Mutating a nanobody against a bacterial transcriptional regulator

The target is a transcriptional regulator from Liquorilactobacillus hordei, or possibly one domain of it. Its site is mostly helical, with charged side chains surrounding a few hydrophobic ones. All structures and outcomes here are computed, so each verdict reflects a prediction rather than an assay.

The target sequence is: MKKSTVRKVEDILRDYPKIDRYIEKLEQKARYAAETTTITIDENKALNAFKKQRDVIDDCLNECSKDTEKIIKELYFKRYPQFTLNGIVENHIVSVGHNKAYQLRNNFIEDVAKGMGLYDL

The starting binder, a 124-residue nanobody, is: QVQLQESGGGLVQAGGSLKLSCTASGLTRRIFNMGWFRQIARKKREFVASIHVYTDTTNYLDSVKGRFIISRDDAKNTLYLQMNSLKPEDTAVYYCAAVLRSGGTVTESDVDYWGQGTQVTVSS

Predicted complex (target, then binder):
């Protein structure tokens, strides 16, 4: 998988903690549109994109191992990560070695890329 | 079947503190959000607090911000609500709630599983 595709998926994962807030804001705006505010075409596209990103990541989290979950949570879902991937292994946050930890992270990124229609790019 | 069991309710004087617990069991699907609702007599259940299981993002009812702290122990599948500086208007039946999908602030209709409720009574 291309390095640019990996970076794009990593950015999508880093946005995951914020996506619910953006979706809620846009949905509130949509609910009031007939009374107070009209949602724009660009805001509607953003709403649909955020829902897609959330749904793909939720599905991947629902199916992944606990060690994968710990890696993804530390690297991408924390505002201030304490550990690199090597640090996660060296501090025994997961029960696997370095090579397996890289595989678990890379497989999760690939699964998100597939769900988003970004794979092999 | 997911089951939620609350504990830690009781009688406390105004200004006091209580800590509610909710233990989840029977998990066959992942829970993405957990939270607390409360029901004051004959009113609809009102949202109190929620936490996202994977991101730890929290949301609070405005009237409890700064007084209530939601937290979770993943190893024990247990949700907590630390209630400080309690007021008589906090008197209610408190319900644990679990939601099987992501979302920000949850409504009563979004909840997939409810606990049985625990009474909190704050006396003056």
């Amino acid at each position: 998988m291309k390095k640019s595709t990996v970076r794009k998926v990593e950015d999508i994962l880093r946005d995951y903690p914020k996506i619910d807030r953006y979706i809620e804001k846009l949905e509130q705006k949509a609910r009031y549109a007939a009374e107070t505010t009209t949602i724009t075409i660009d805001e509607n596209k953003a709403l649909n994109a955020f829902k897609k990103q959330r749904d793909v990541i939720d599905d991947c989290l629902n199916e992944c191992s606990k060690d994968t979950e710990k890696i993804i949570k530390e690297l991408y879902f924390k505002r201030y990560p304490q550990f690199t991937l090597n640090g996660i292994v060296e501090n025994h946050i997961v029960s696997v070695g370095h090579n397996k930890a890289y595989q678990l992270r890379n497989n999760f990124i690939e699964d998100v890329a597939k769900g988003m229609g970004l794979y092999d790019l | 079947q997911v089951q939620l069991q609350e504990s830690g309710g009781g009688l406390v004087q105004a200004g006091g503190s209580l800590k509610l617990s909710c233990t989840a069991s029977g998990l066959t699907r992942r829970i993405f959000n957990m939270g607390w609702f409360r029901q004051i007599a004959r009113k609809k259940r009102e949202f109190v607090a929620s936490i996202h299981v994977y991101t730890d993002t929290t949301n609070y009812l405005d009237s409890v911000k700064g007084r209530f702290i939601i937290s979770r122990d993943d190893a024990k599948n247990t949700l907590y609500l630390q209630m400080n500086s309690l007021k008589p208007e906090d008197t209610a039946v408190y319900y644990c709630a679990a939601v099987l999908r992501s979302g920000g602030t949850v409504t009563e209709s979004d909840v997939d599983y409810w606990g049985q409720g625990t009474q909190v009574t704050v006396s003056s």

Numbering runs sequentially along each chain, without an antibody scheme. Initially, the binder's CDR1 loop lies against target Asp58, Leu61 and Glu69, CDR2 spans target Tyr16, Leu61 and Phe77, and CDR3 reaches target Asp20, Glu24 and Arg54. Each design mutates the running best and is compared with it.

Binding is first evaluated for Tyr54Phe + Gly104Tyr + Asp110Gln, which is predicted to help. In CDR2, Phe54 keeps tyrosine's contacts with target Leu61, Glu69 and Phe77, so the hydroxyl appears dispensable. In CDR3, Tyr104 rests against target Glu24, which glycine only grazed, while position 110 remains out of contact. The added surface may matter, but no mutation is isolated. All three enter the running best.

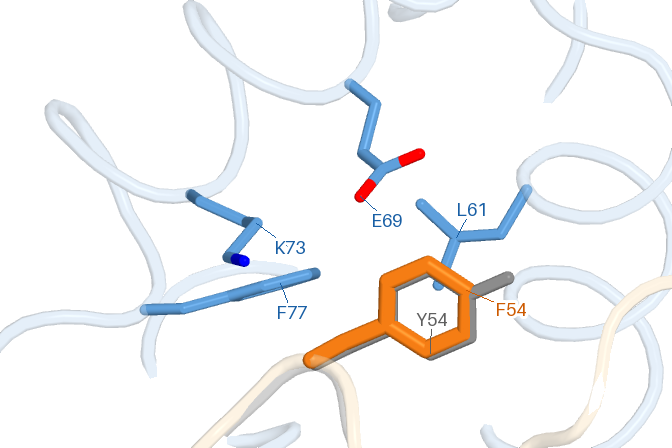
Tyr54Phe beside target Leu61, Glu69, Lys73 and Phe77, with the old side chain gray, the new one orange and target residues blue. Only one of the repeated predictions is pictured each time, with dashes for its possible hydrogen bonds; the text goes by what most predictions agree on, which may be fewer bonds.

With Arg30Leu + Phe32Tyr, both in CDR1, the binder is expected to grip the target far worse. No reliable pose emerges. Leucine cannot reproduce Arg30's salt bridge to target Glu69 or its hydrogen bond to the target Cys64 backbone, and tyrosine adds a hydroxyl to a ring lying against target Leu61. Either could be responsible.

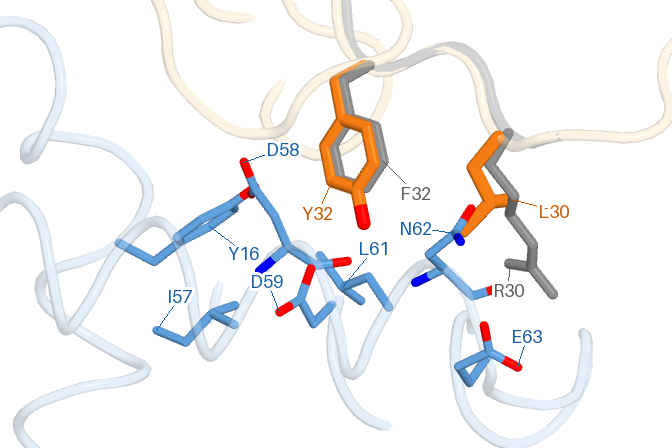
Arg30Leu + Phe32Tyr, laid onto the earlier pose, near target Asp58, Leu61 and Asn62.

Modeling suggests that, upon Arg30His + Phe54Leu, the binder loses much of its affinity. His30, shorter than arginine and mostly neutral, hydrogen-bonds to target Glu69 but gives up the salt bridge and the contacts with target Asn62 and Cys64. Leu54 keeps the ring's partners, which casts suspicion on position 30 without isolating it.

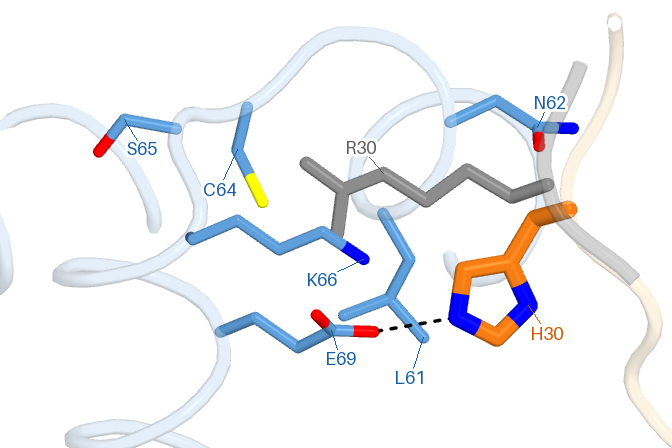
Arg30His near target Asn62, Cys64 and Glu69.

Once Arg30Asn + Arg101Val + Tyr104Trp is adopted, the binder is predicted to bind far more loosely. Its placement is too uncertain to read contacts. Arg101 in CDR3 only brushed target Asp58, and tryptophan enlarges the ring beside target Glu24. Losing length and charge at position 30 again is a plausible cause, though all three mutations could contribute.

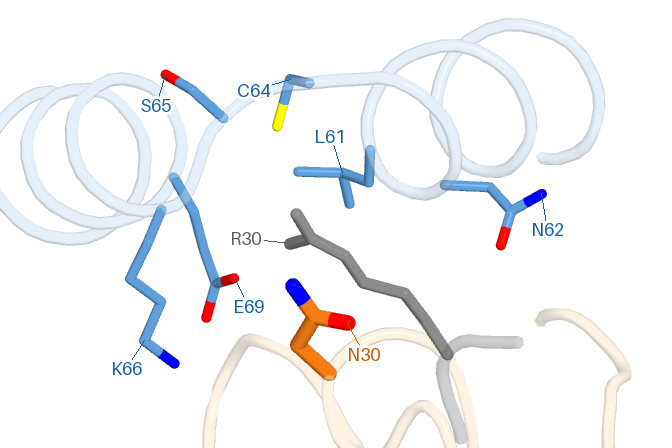
Arg30Asn, laid onto the earlier pose, near target Asn62, Cys64 and Glu69.

With Ser102Tyr, predicted binding goes down. This CDR3 serine hydrogen-bonds to target Tyr16 and Asp58 and nestles against target Arg54, whereas tyrosine touches only target Asp55. Binder Gly103 also loses its backbone hydrogen bond to target Asp20, and binder Tyr104 leaves target Glu24. The ring probably cannot fit the serine's space and shifts the loop.

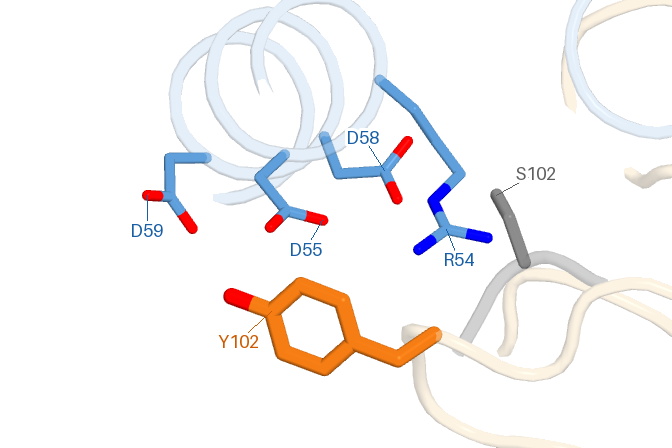
Ser102Tyr, with the old binder laid onto the new pose, near target Arg54, Asp55 and Asp58.

Binding is next evaluated for Phe54Leu alone, which is predicted to hurt. Leucine still meets target Leu61 and Glu69 but no longer Phe77, suggesting that an aromatic ring covers this patch better. The salt bridge from framework Asp74 to target Lys66 also disappears. The penalty is smaller than with Arg30His included, so histidine probably added harm of its own.

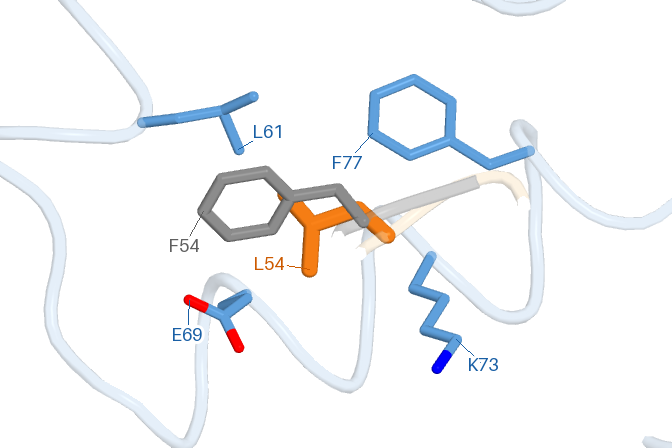
Phe54Leu among target Leu61, Glu69, Lys73 and Phe77.

With Arg101Thr + Ser102Ala, the modeled binder grips the target far worse. Thr101 makes no lasting contact, and Ala102 touches target Asp58 without serine's hydrogen bonds. Binder Gly103 and Tyr104 again let go of target Asp20 and Glu24, although Tyr104 finds the target Tyr16 backbone. Smallness alone may not suffice at position 102, but the lost arginine could also matter.

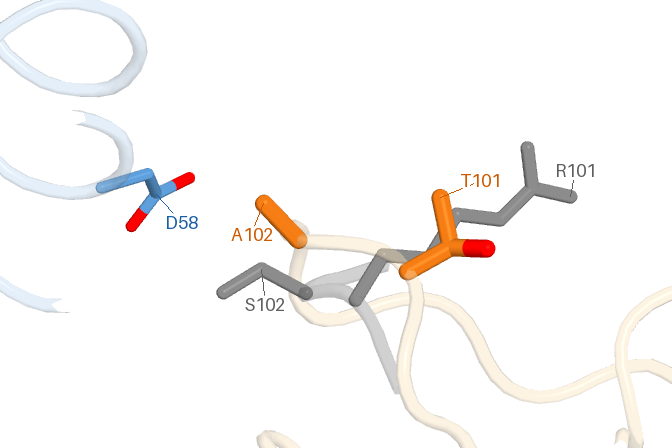
Arg101Thr + Ser102Ala, with the old binder laid onto the new pose, beside target Asp58.

Modeling suggests that, upon Thr105Val, the binder gains affinity. This CDR3 threonine hydrogen-bonded to target Glu24 at the start, but has no persistent contact in the running best, and neither does valine. Elsewhere, binder Phe32 stops touching target Asn62. The contacts do not explain the gain. Val105 joins the running best.

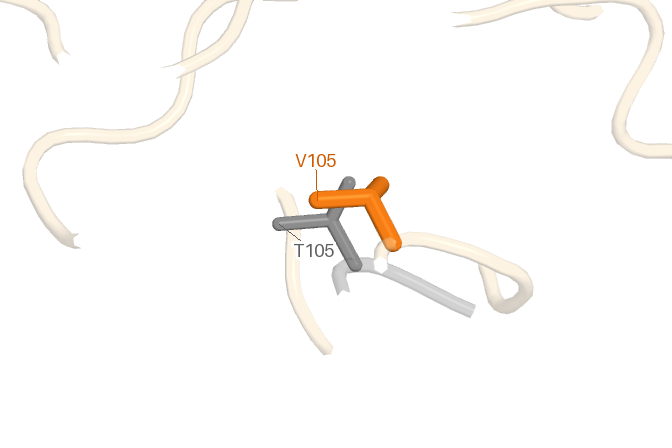
Thr105Val, with no target residue close enough to be drawn.

Once Thr55Asn + Gly103Trp is adopted, the binder is expected to bind far more loosely. The model cannot place it with confidence. Asparagine removes threonine's methyl group from the CDR2 position facing target Tyr16, Pro17 and Phe77, and tryptophan may crowd the backbone's approach to target Asp20. Their effects cannot be separated.

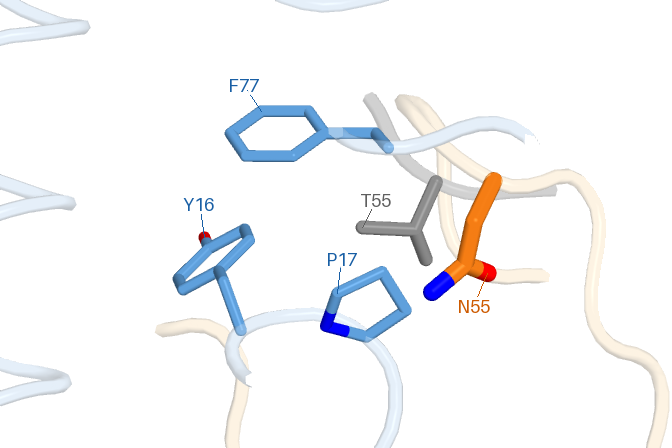
Thr55Asn beside target Tyr16, Pro17 and Phe77.

With Ser102Trp + Tyr104Ser, predicted binding falls sharply. No dependable complex forms in the model. Tryptophan is even bulkier than the tyrosine tried at position 102, so crowding near target Tyr16 and Asp58 is plausible, while Ser104 also removes the ring that covered target Glu24.

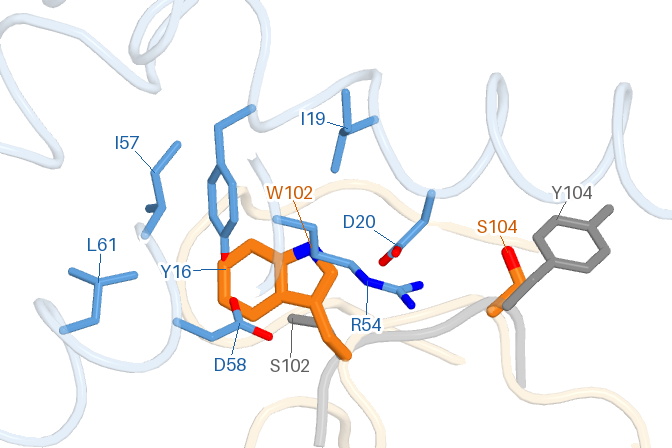
Ser102Trp + Tyr104Ser, laid onto the earlier pose, near target Tyr16, Asp20, Arg54 and Asp58.

Binding is then evaluated for Arg30Lys + Phe54Ile + Ser102Ala, which is predicted to hurt greatly. Lys30 preserves the salt bridge to target Glu69 but misses the target Cys64 backbone. Ile54 retains the ring's partners, and Ala102 lacks the hydroxyl that bonded to target Tyr16 and Asp58. Earlier designs make the missing ring and hydroxyl reasonable suspects, but blame cannot be assigned.

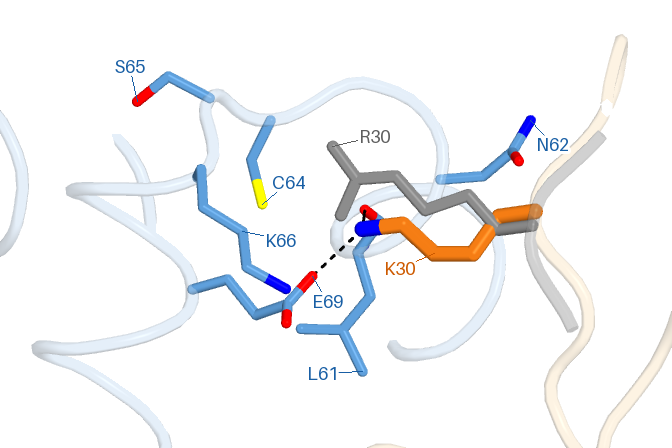
Arg30Lys near target Leu61, Asn62, Cys64 and Glu69.

With Phe32Arg, the binder is expected to grip the target far worse. Arg32 gains a salt bridge to target Asp58 and a hydrogen bond to target Asn62, but abandons target Leu61. Meanwhile, binder Arg30 loses its bonds to target Leu61, Cys64 and Glu69. The new salt bridge apparently cannot repay the lost hydrophobic contact and the disturbance to CDR1.

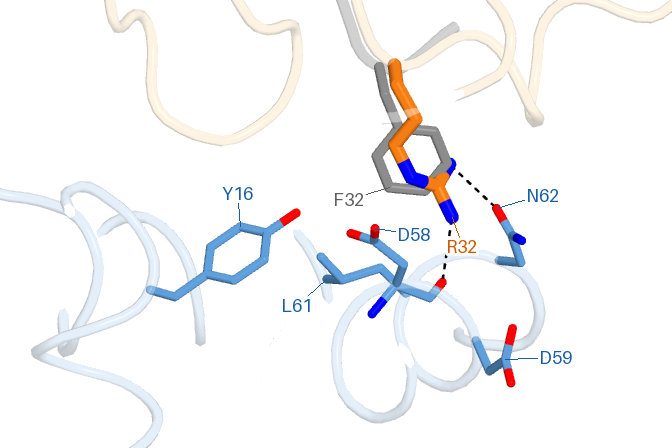
Phe32Arg near target Asp58, Leu61 and Asn62.

Modeling suggests that, upon Ser102Tyr + Tyr104Ile, the binder loses a great deal of affinity. Ile104 spreads across target Asp20, Arg21 and Glu24, but Tyr102 holds no stable contact, and binder Gly103 loses its bond to target Asp20. Broader contact at position 104 does not make up for replacing the serine.

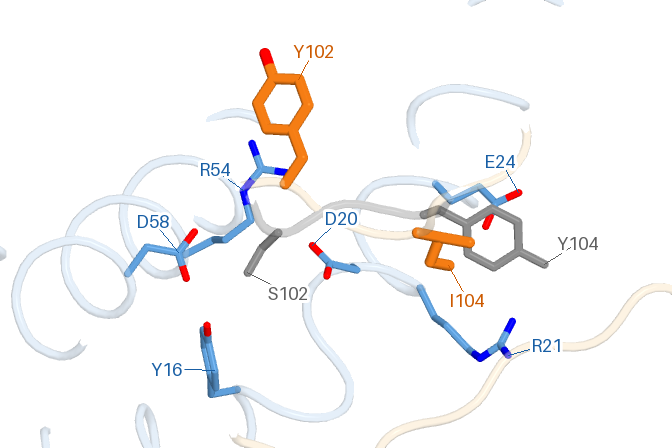
Ser102Tyr + Tyr104Ile near target Tyr16, Asp20, Arg21, Glu24 and Asp58.

Once Arg30Lys + Tyr104Phe is adopted, the binder is predicted to bind more tightly. Lys30 keeps the salt bridge to target Glu69 and hydrogen bonds to the target Leu61 and Cys64 backbones, and now also lies against Leu61 and Glu69. Phe104 touches target Arg21 as well as Glu24, plausibly along their nonpolar stems. Binder Asp56 gains a salt bridge to target Lys73. Neither mutation earns sole credit, but lysine is evidently acceptable with Phe54 and Ser102 intact. Both enter the running best.

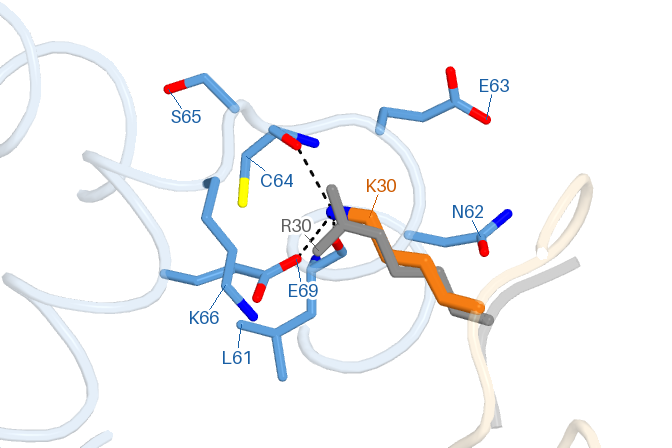
Arg30Lys near target Leu61, Asn62, Cys64 and Glu69.

With Phe32Arg + His52Asn + Gly103Arg, predicted binding drops steeply. The pose is unresolved. Phe32Arg was already costly alone, so little can be concluded about removing the CDR2 histidine from target Tyr16 or replacing the glycine beside target Asp20.

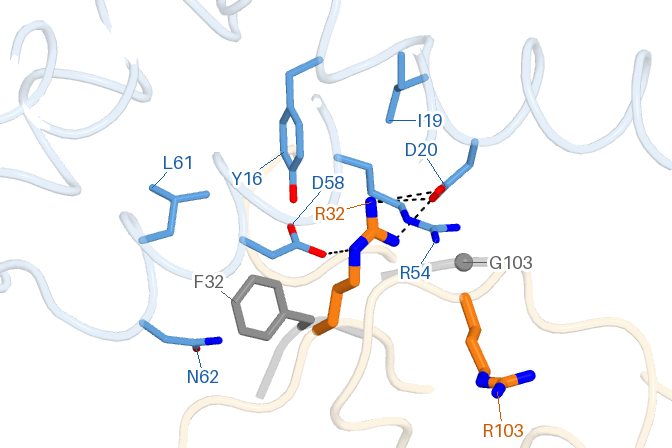
Phe32Arg + Gly103Arg near target Tyr16, Asp20, Asp58 and Leu61.

Binding is evaluated for Thr55Tyr, which is predicted to hurt severely. Tyrosine keeps target Tyr16 and Pro17 and adds a hydrogen bond to target Asp20, but loses target Phe77. Binder Arg101 gains a salt bridge to target Asp58, without rescuing the design. Compact, branched threonine probably fits this hydrophobic patch better than a long ring.

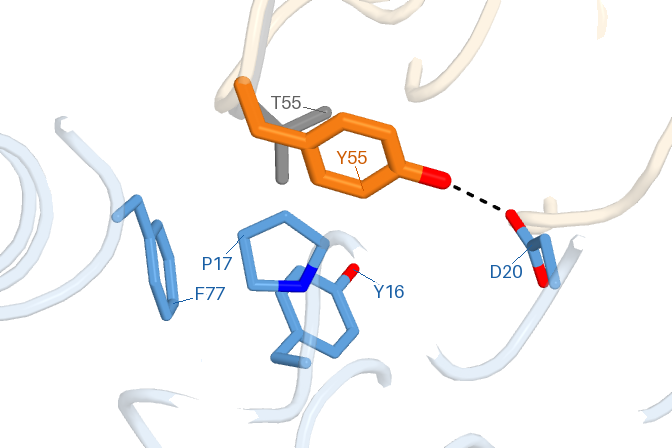
Thr55Tyr near target Tyr16, Pro17, Asp20 and Phe77.

With Lys30Arg + Phe32Arg, the modeled binder grips the target far worse. Arg32 again trades target Leu61 for a salt bridge to target Asp58. Arg30 turns to target Glu63, while binder Arg29 takes over target Cys64 and Glu69. Since arginine served at position 30 earlier, this rearrangement most likely stems from Arg32.

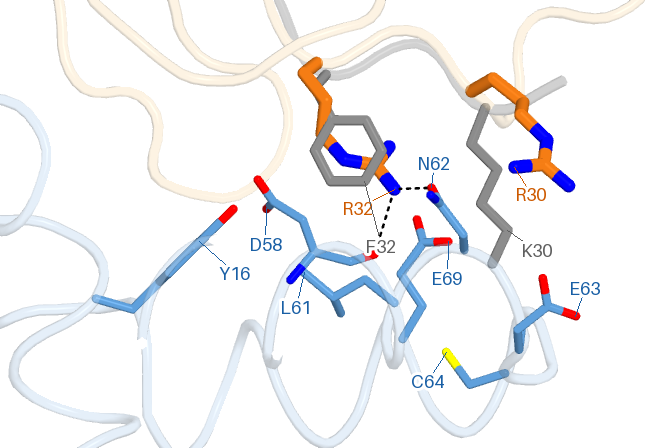
Lys30Arg + Phe32Arg near target Asp58, Leu61, Glu63, Cys64 and Glu69.

The best design overall carries Arg30Lys + Tyr54Phe + Tyr104Phe + Thr105Val + Asp110Gln. It has a confidently modeled interface and is predicted to bind far better than the start.

Its sequence is: QVQLQESGGGLVQAGGSLKLSCTASGLTRKIFNMGWFRQIARKKREFVASIHVFTDTTNYLDSVKGRFIISRDDAKNTLYLQMNSLKPEDTAVYYCAAVLRSGFVVTESQVDYWGQGTQVTVSS

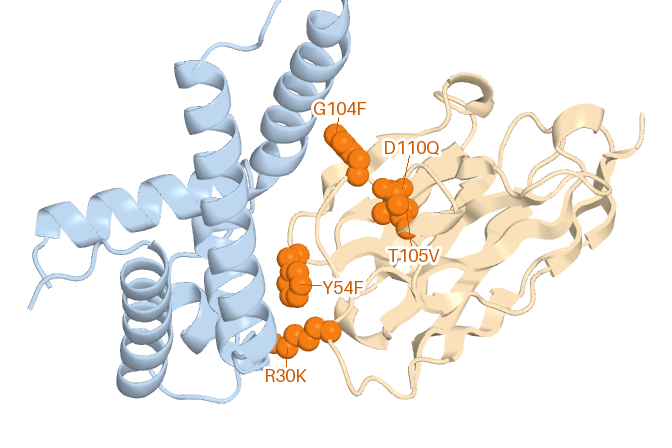
The final complex, with the target pale blue, the binder pale orange and side chains that differ from the start as orange spheres.

Against this target, the predictions favor a long, positive side chain at binder position 30, reaching target Glu69 and the backbone of Leu61 and Cys64. They favor phenylalanine at binder positions 32 and 54 around target Leu61, and compact threonine at 55 against target Tyr16, Pro17 and Phe77. In CDR3, they favor serine at 102 for target Tyr16 and Asp58, glycine at 103 beside target Asp20, and a ring at 104 over target Arg21 and Glu24, although the last two positions are never varied alone. Valine is preferred at 105 for reasons that remain unclear. The predictions disfavor shorter, uncharged residues at 30, arginine at 32, aliphatic replacements at 54, bulk at 55 or 102, and new polar bonds bought at the cost of existing hydrophobic contact.